# A nanobody against the helical face of a bacterial Fic family protein

The surface that this nanobody covered on its target, a bacterial Fic family protein, was made of three helical stretches and a short loop. Leucine, valine and phenylalanine side chains lay there among polar amides and lysines. Every structure and every effect on binding described here was predicted by computation, not measured.

Target sequence: MTFPVSEQVTEQVKKLVKVLDKEMDRQEIQNKLGLSHRENFRSNYLKPALNVGFVEMTIPDKPNSSLQKYRLTILGKQLKGKL

Starting nanobody: QVQLQQSGGGLVQAGGSLRLSCAASGRTSSVKNVGWFRQAPGKEREFVGGIIFDFDFTTYADSVRGRFTISRDDAKATVYLQMNSLKPEDTAVYYCATAKYFLSILKQGPDVIWGQGTQVTVSS

In silico complex, binder last:
């Protein structure tokens, strides 16, 4: 009986954590990552990073706000320091 | 479904060591992270540390950093909490926990699966 290989800290999540500084909106992050497709960014980068707890929204009560920005959590800063 | 069975607690003098075990059974392939919590009498349950199996990412509460270490044995589906340099303040019931996402563990959400708890008592 063994533990499986987990997919929580993917290469995409690591890339997101590396580029995220202070507070950045979706467009700024996508530009820094060189990503043009919003759904690819959301599904493979942003949502996984949020779910694992490395990234947080600045306006969590309004996830679709046009003013929404993202920042590293304490855990996200710890991961960034290990990359 | 997943169950977590804990072992390894007990009574120890200050400065001593204990290793707690958290053994997963059932659908162990769904276990991707483990958190450790503790609850002293009359206090809220508090986060001690955790491991995300990806990258073997570990994190610890400030009160235990440098003294406690989390490790895992994939073959035994078991996660360990090694507790060194124990202090009377470490006296508590210790719980391991798992969830689909590590954030759920940190928030102690309703989807968290808890071990049964084990008492650790550190005498001065």
């Amino acid at each position: 009986m063994t533990f499986p290989v987990s997919e929580q800290v993917t290469e995409q999540v690591k890339k997101l954590v590396k580029v995220l500084d202070k507070e950045m909106d979706r467009q700024e992050i996508q530009n820094k990552l060189g990503l043009s497709h919003r759904e690819n960014f959301r599904s493979n980068y942003l949502k996984p990073a949020l779910n694992v707890g490395f990234v947080e929204m600045t306006i969590p009560d309004k996830p679709n706000s046009s003013l929404q920005k993202y920042r590293l959590t304490i855990l996200g800063k710890q991961l960034k320091g290990k990359l | 479904q997943v169950q977590l069975q804990q072992s390894g607690g007990g009574l120890v003098q200050a400065g001593g060591s204990l290793r707690l075990s958290c053994a997963a059974s059932g659908r162990t392939s769904s276990v991707k992270n483990v958190g450790w919590f503790r609850q002293a009498p009359g206090k809220e349950r508090e986060f001690v540390g955790g491991i995300i199996f990806d990258f073997d990412f570990t994190t610890y509460a400030d009160s235990v950093r440098g003294r406690f270490t989390i490790s895992r044995d994939d073959a035994k589906a078991t996660v360990y909490l090694q507790m060194n340099s124990l202090k009377p303040e470490d006296t508590a019931v210790y719980y391991c926990a798992t969830a689909k996402y590590f954030l759920s563990i940190l928030k102690q959400g309703p989807d968290v699966i808890w071990g049964q708890g084990t008492q650790v008592t550190v005498s001065s």

Numbering runs sequentially along each chain, without an antibody scheme, and all substitutions were in the binder.

At the start, the binder's CDR2 loop set I52 against target Q8 and F54, F55 against target V9, K14, L79 and L83, and F57 against target F54, L75, Q78, L79 and K82. Binder D54 and T59 added hydrogen bonds, as did N33 in CDR1. In CDR3, binder Y101, F102 and L103 together met target N51, G53 and L75.

## CDR3 and the CDR1 edge

Round 1 introduced Y101->V in CDR3, and the prediction was tighter binding than in the starting design. Valine rested on target N51, as tyrosine had, but the binder shifted. Its N33 and D54 lost their hydrogen bonds around target Q8 and V9, while its I52 reached target V52 and its F55 reached target T10 and V13. The smaller side chain may have let CDR2 settle into better nonpolar packing. The substitution was kept.

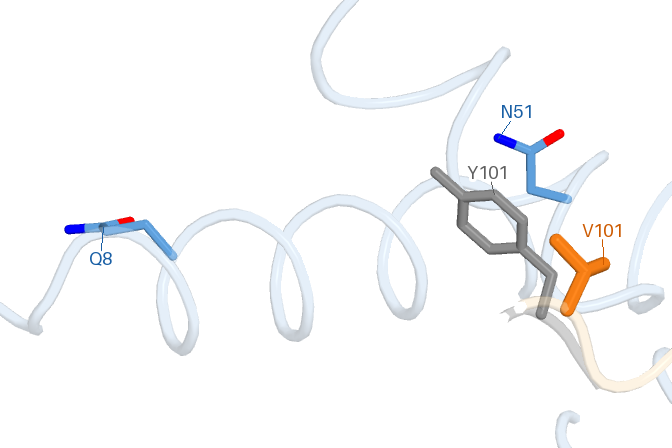
Y101->V near target Q8 and N51, with the old side chain gray, the new one orange and target residues blue. Here and below, any dashes link polar atoms that lie close in one sampled model; the text follows the consensus of the predictions, so the two can differ.

Round 2 set K32->N in CDR1 and D56->V in CDR2 against the best design so far, which kept a large predicted advantage. Binder K32 had made no consistent contact, and D56 had only grazed target K82. The variant could not be placed reliably on the target, and this round alone could not assign the loss to either substitution.

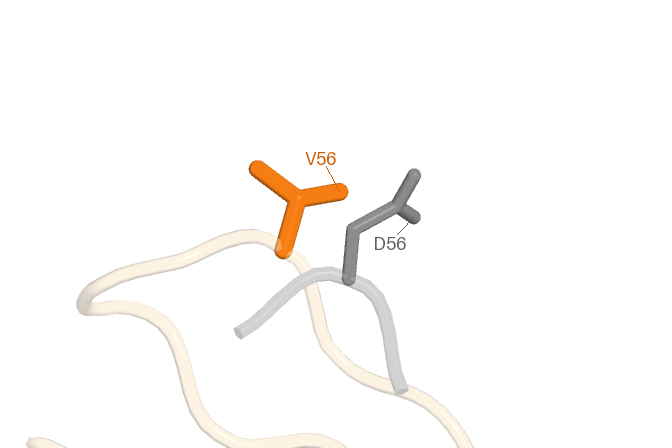
D56->V, with no target residue close enough to be drawn.

In round 3, the consequence of K32->N alone was greatly weakened predicted binding. The asparagine met target S6 and the pose moved, bringing binder V31 and F53 onto target F3, and binder I52 from target V52 to Q8. Binder F55 lost target T10 and V13. Contacts near the target's N-terminus were apparently a poor exchange for that packing.

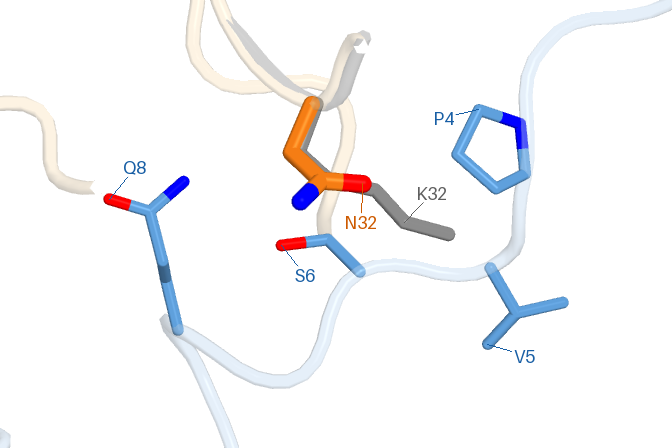
K32->N near target P4, V5, S6 and Q8, with the old binder laid onto the new pose.

For round 4, L103->M in CDR3, the predicted outcome was a gain of affinity. Leucine had by then only brushed target N51 and V52, whereas methionine lay against target G53, and binder F55 picked up target L79. Glycine leaves the backbone exposed, and a longer, flexible side chain may have covered it more easily. M103 was carried forward with V101.

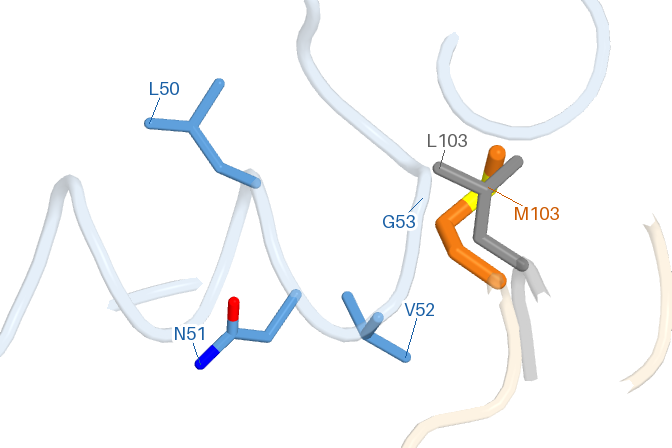
L103->M beside target L50, N51, V52 and G53.

Within this updated binder, the K32->N change of round 5 sharply decreased predicted affinity. Where lysine had had no regular partner, asparagine again met target S6, and other binder residues gained contacts with target F3 and Q8. Binder F55 lost target T10, V13 and V52, suggesting the same costly exchange.

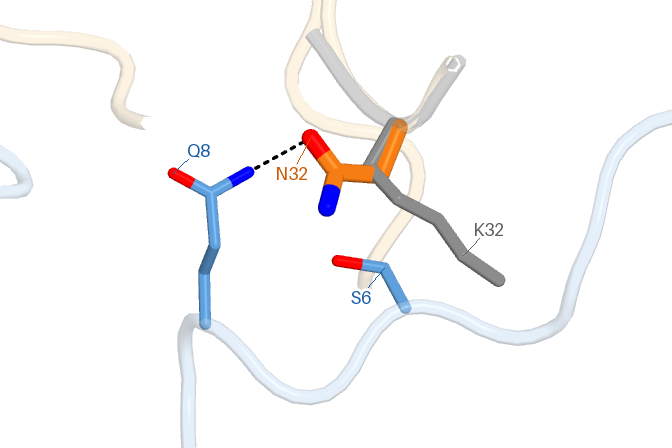
K32->N near target S6 and Q8, with the old binder laid onto the new pose.

In round 6, the effect of K32->N with V101->G was much poorer modelled engagement than in the best design so far. Binder N32 lay against target Q8 and made a backbone hydrogen bond to it, while G101 only skimmed target Q8 and N51, giving up valine's packing on the latter. Binder F55 again lost target T10, V13 and V52. Since K32->N had done comparable harm alone, the result said little about glycine.

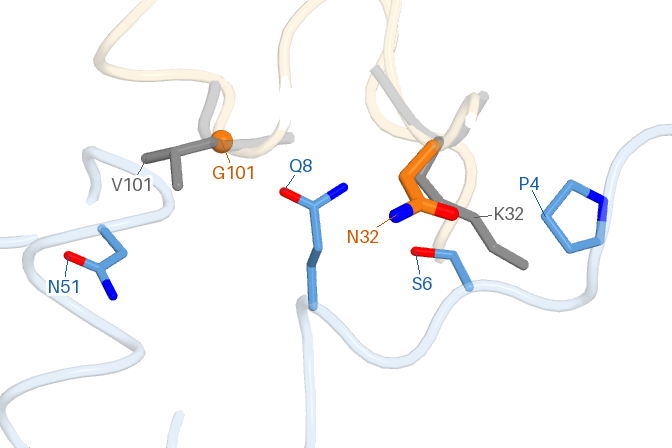
K32->N and V101->G with target P4, S6, Q8 and N51, the old binder laid onto the new pose.

## The CDR2 face

When round 7 introduced F57->S, the prediction was far looser binding. The phenylalanine had spanned target F54, L75, Q78, L79 and K82, and with serine no dependable pose emerged. A small polar side chain probably could not cover this largely nonpolar patch.

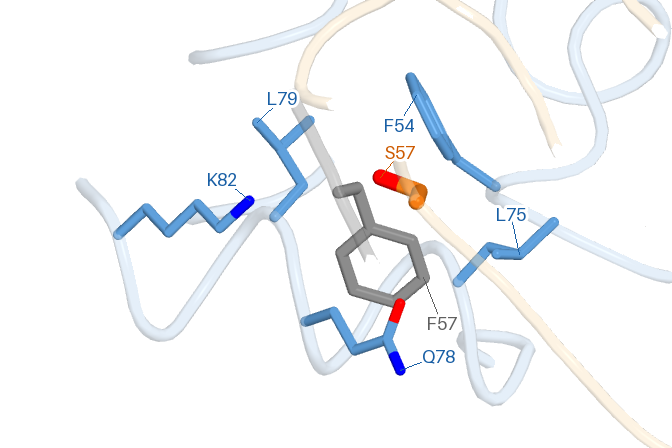
F57->S facing target F54, L75, Q78, L79 and K82.

Round 8 compared F55->I with the best design so far, and the predicted advantage lay heavily with the existing design. The ring had sat among target T10, V13, K14, V52, F54 and L79, whereas the variant's placement was uncertain. Isoleucine is also hydrophobic, so the site seemed to select for shape as well.

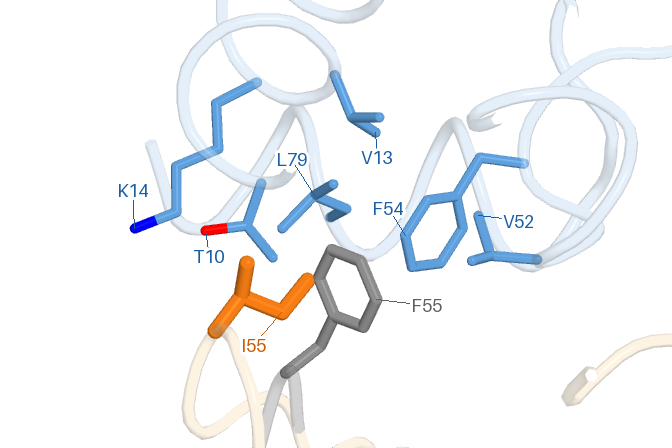
F55->I among target T10, V13, K14, V52, F54 and L79.

In round 9, pairing D54->L with F55->Y resulted in severely weakened predicted binding. Binder D54 had made only glancing contact with target T10, while F55 had been closely surrounded. No trustworthy pose remained to show which substitution mattered.

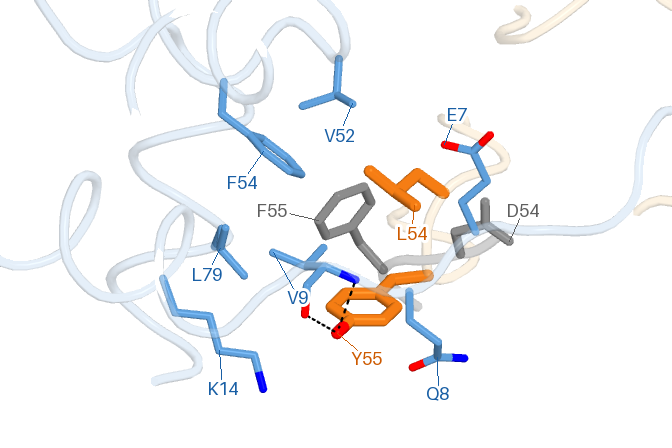
D54->L and F55->Y with target E7, Q8, V9, K14, V52, F54 and L79.

For round 10, T59->V, the predicted outcome was a loss of affinity. Valine preserved the packing on target L75 but lost threonine's hydrogen bond to target Q78. Because the two side chains are nearly alike in shape, the missing hydroxyl was the likely cause.

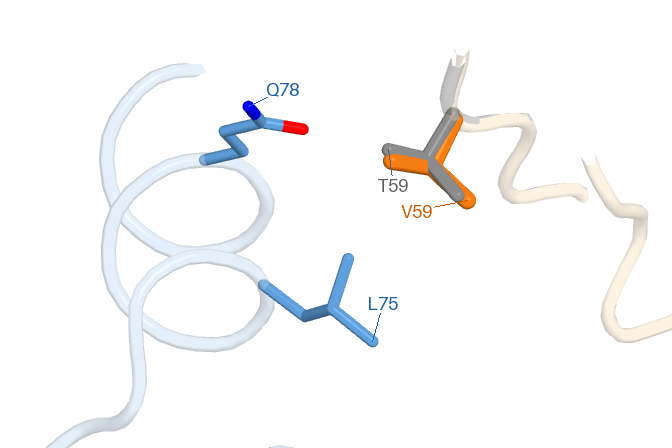
T59->V beside target L75 and Q78.

Within the binder, round 11's F55->Y and F102->L together greatly decreased expected affinity. They altered both the ring lying between the target's helices and the CDR3 ring on target L75, and the complex could not be modelled with confidence. Tyrosine at 55 had now appeared in two poor variants, though never alone.

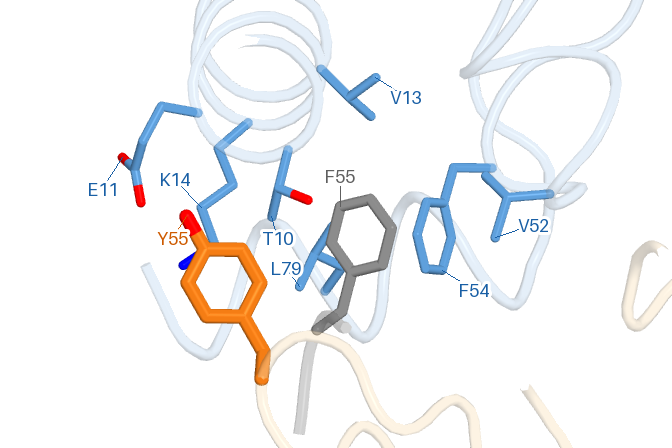
F55->Y laid onto the earlier pose, near target T10, E11, V13, K14, V52, F54 and L79.

The effect of F55->H in round 12 was a steep drop in predicted engagement, with no well-defined pose. Histidine is flat and aromatic but smaller and more polar than phenylalanine, which probably suited target V13, V52, F54 and L79 poorly.

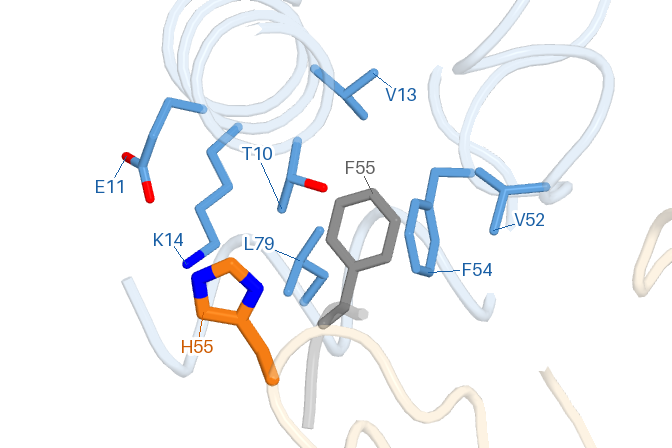
F55->H laid onto the earlier pose, near target T10, E11, V13, K14, V52, F54 and L79.

With F55->M introduced in round 13, the computed result was much looser binding. Methionine retained target T10, K14 and F54 but missed V13, V52 and L79, and binder I52 also lost target V52. A slender chain apparently could not fill the hydrophobic pocket as the broad ring had.

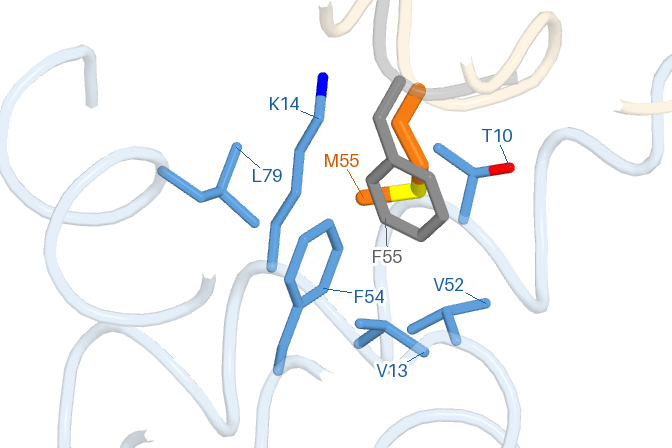
F55->M among target T10, V13, K14, V52, F54 and L79.

Round 14, F57->M versus the best design so far, was roughly a tie in predicted binding. Methionine reached the same target residues as phenylalanine, and backbone hydrogen bonds appeared from binder D56 to target K82 and from binder T58 to target Q78. Nonpolar reach therefore seemed more important here than aromaticity. F57 stayed in the design.

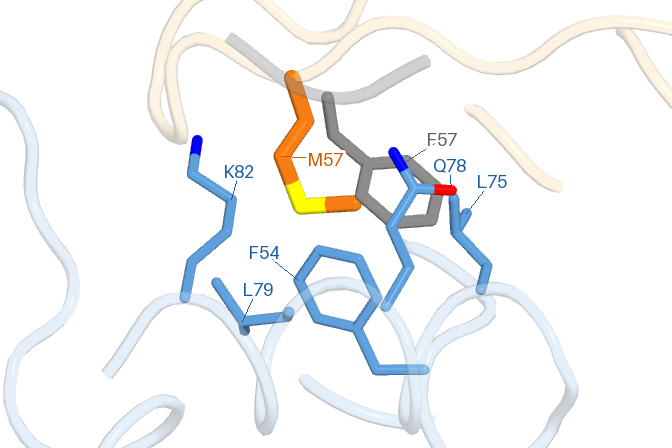
F57->M facing target F54, L75, Q78, L79 and K82.

## Across CDR2 and CDR3

In round 15, the consequence of D56->V with V101->G was strengthened predicted binding. Binder D56 had lacked a stable contact, and valine only grazed target K82. Glycine gave up most of the contact with target N51, but the backbone of neighbouring binder F102 gained a hydrogen bond to that residue's backbone. Glycine's flexibility may have allowed this, although neither substitution was tested alone. Both were kept, and their earlier poor showings had come in the company of K32->N.

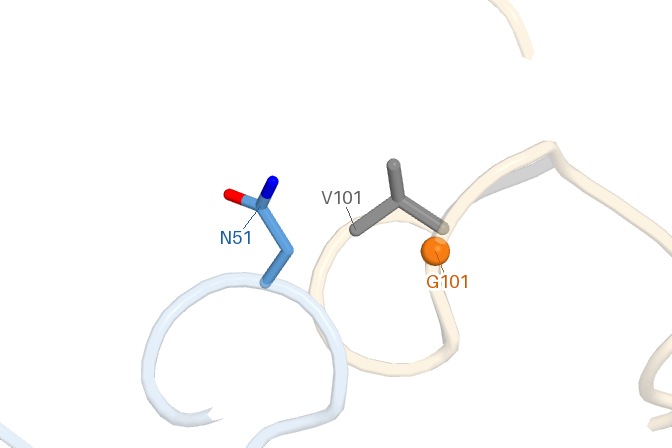
V101->G beside target N51.

For round 16, F55->D with L106->Y, the predicted outcome was a large loss of affinity, without a credible pose. Binder L106, in CDR3, had only brushed target L75. A charge in F55's nonpolar pocket was the more plausible cause, but the pair left that unproven.

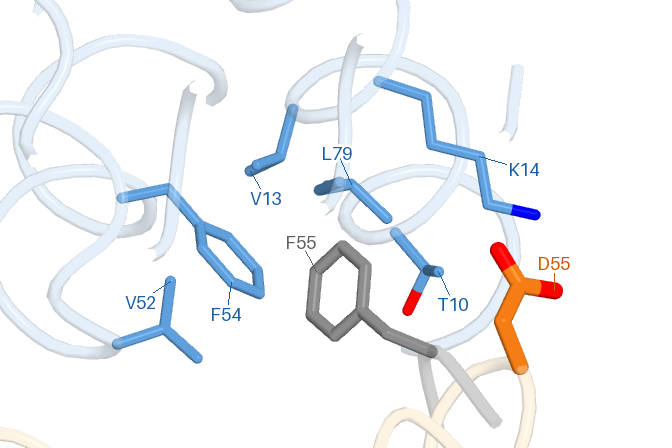
F55->D laid onto the earlier pose, near target T10, V13, K14, V52, F54 and L79.

In round 17, the binder's F57->Y change markedly decreased its computed affinity. Phenylalanine had rested on target F54, L75, Q78 and L79, while the variant found no reliable placement. The added hydroxyl may have been crowded, or buried without a partner.

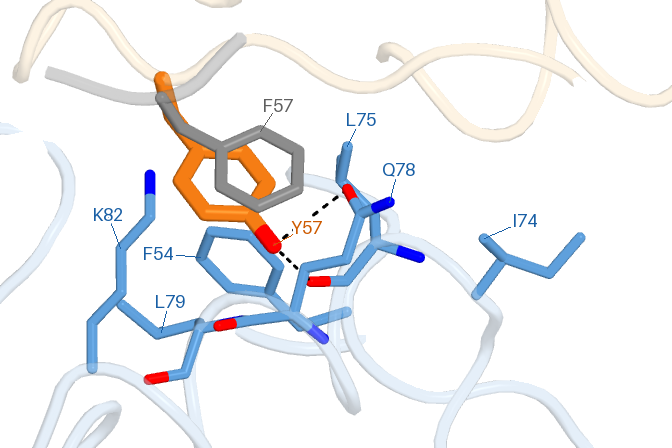
F57->Y near target F54, I74, L75, Q78, L79 and K82.

The effect of F55->W in round 18 was far lower predicted engagement than in the best design so far. The pose was too uncertain to supply an explanation, but tryptophan may have been too bulky for the space phenylalanine had occupied among target V13, F54 and L79.

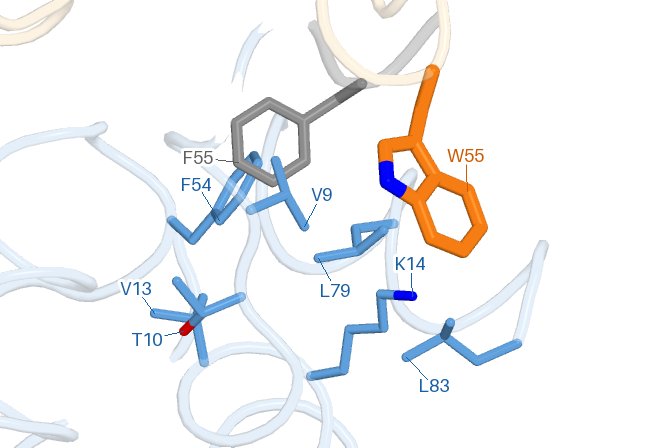
F55->W near target V9, T10, V13, K14, F54, L79 and L83.

When round 19 introduced F57->V, much looser binding was predicted, and the binder's position was unresolved. Although nonpolar, valine was probably too short to bridge target F54 and the helix bearing L75 and L79, as phenylalanine and methionine had.

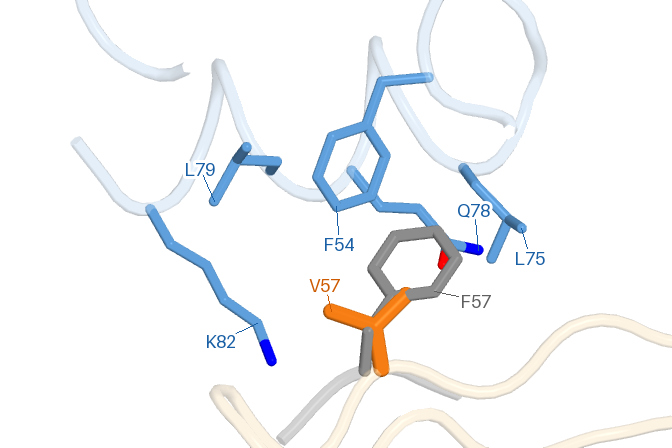
F57->V facing target F54, L75, Q78, L79 and K82.

## The interface as a whole

The best design overall came from round 15. It differed from the start by D56->V, Y101->G and L103->M, and was predicted to bind far better.

Final nanobody: QVQLQQSGGGLVQAGGSLRLSCAASGRTSSVKNVGWFRQAPGKEREFVGGIIFDFVFTTYADSVRGRFTISRDDAKATVYLQMNSLKPEDTAVYYCATAKGFMSILKQGPDVIWGQGTQVTVSS

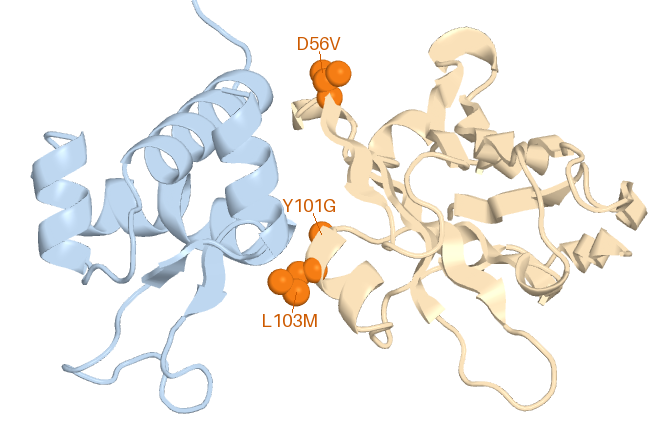
The final complex, with the target pale blue, the binder pale orange and the side chains that differ from the start as orange spheres.

The predictions favored a hydrophobic CDR2 core, with binder I52, F55 and F57 gathered around target F54. Position 55 called for phenylalanine, since every replacement tried, alone or paired, fared much worse. Position 57 accepted a long nonpolar side chain, phenylalanine or methionine, but not serine, valine or tyrosine. At 59, threonine was preferred to valine, probably for its hydrogen bond to target Q78.

In CDR3, the predictions favored a small residue at 101 and methionine at 103 over target G53, with binder F102 on target L75 and the backbones of both 102 and 103 hydrogen-bonded to target N51. They argued against asparagine at binder position 32, and against gaining contacts near the target's N-terminus at the expense of the packing around binder F55.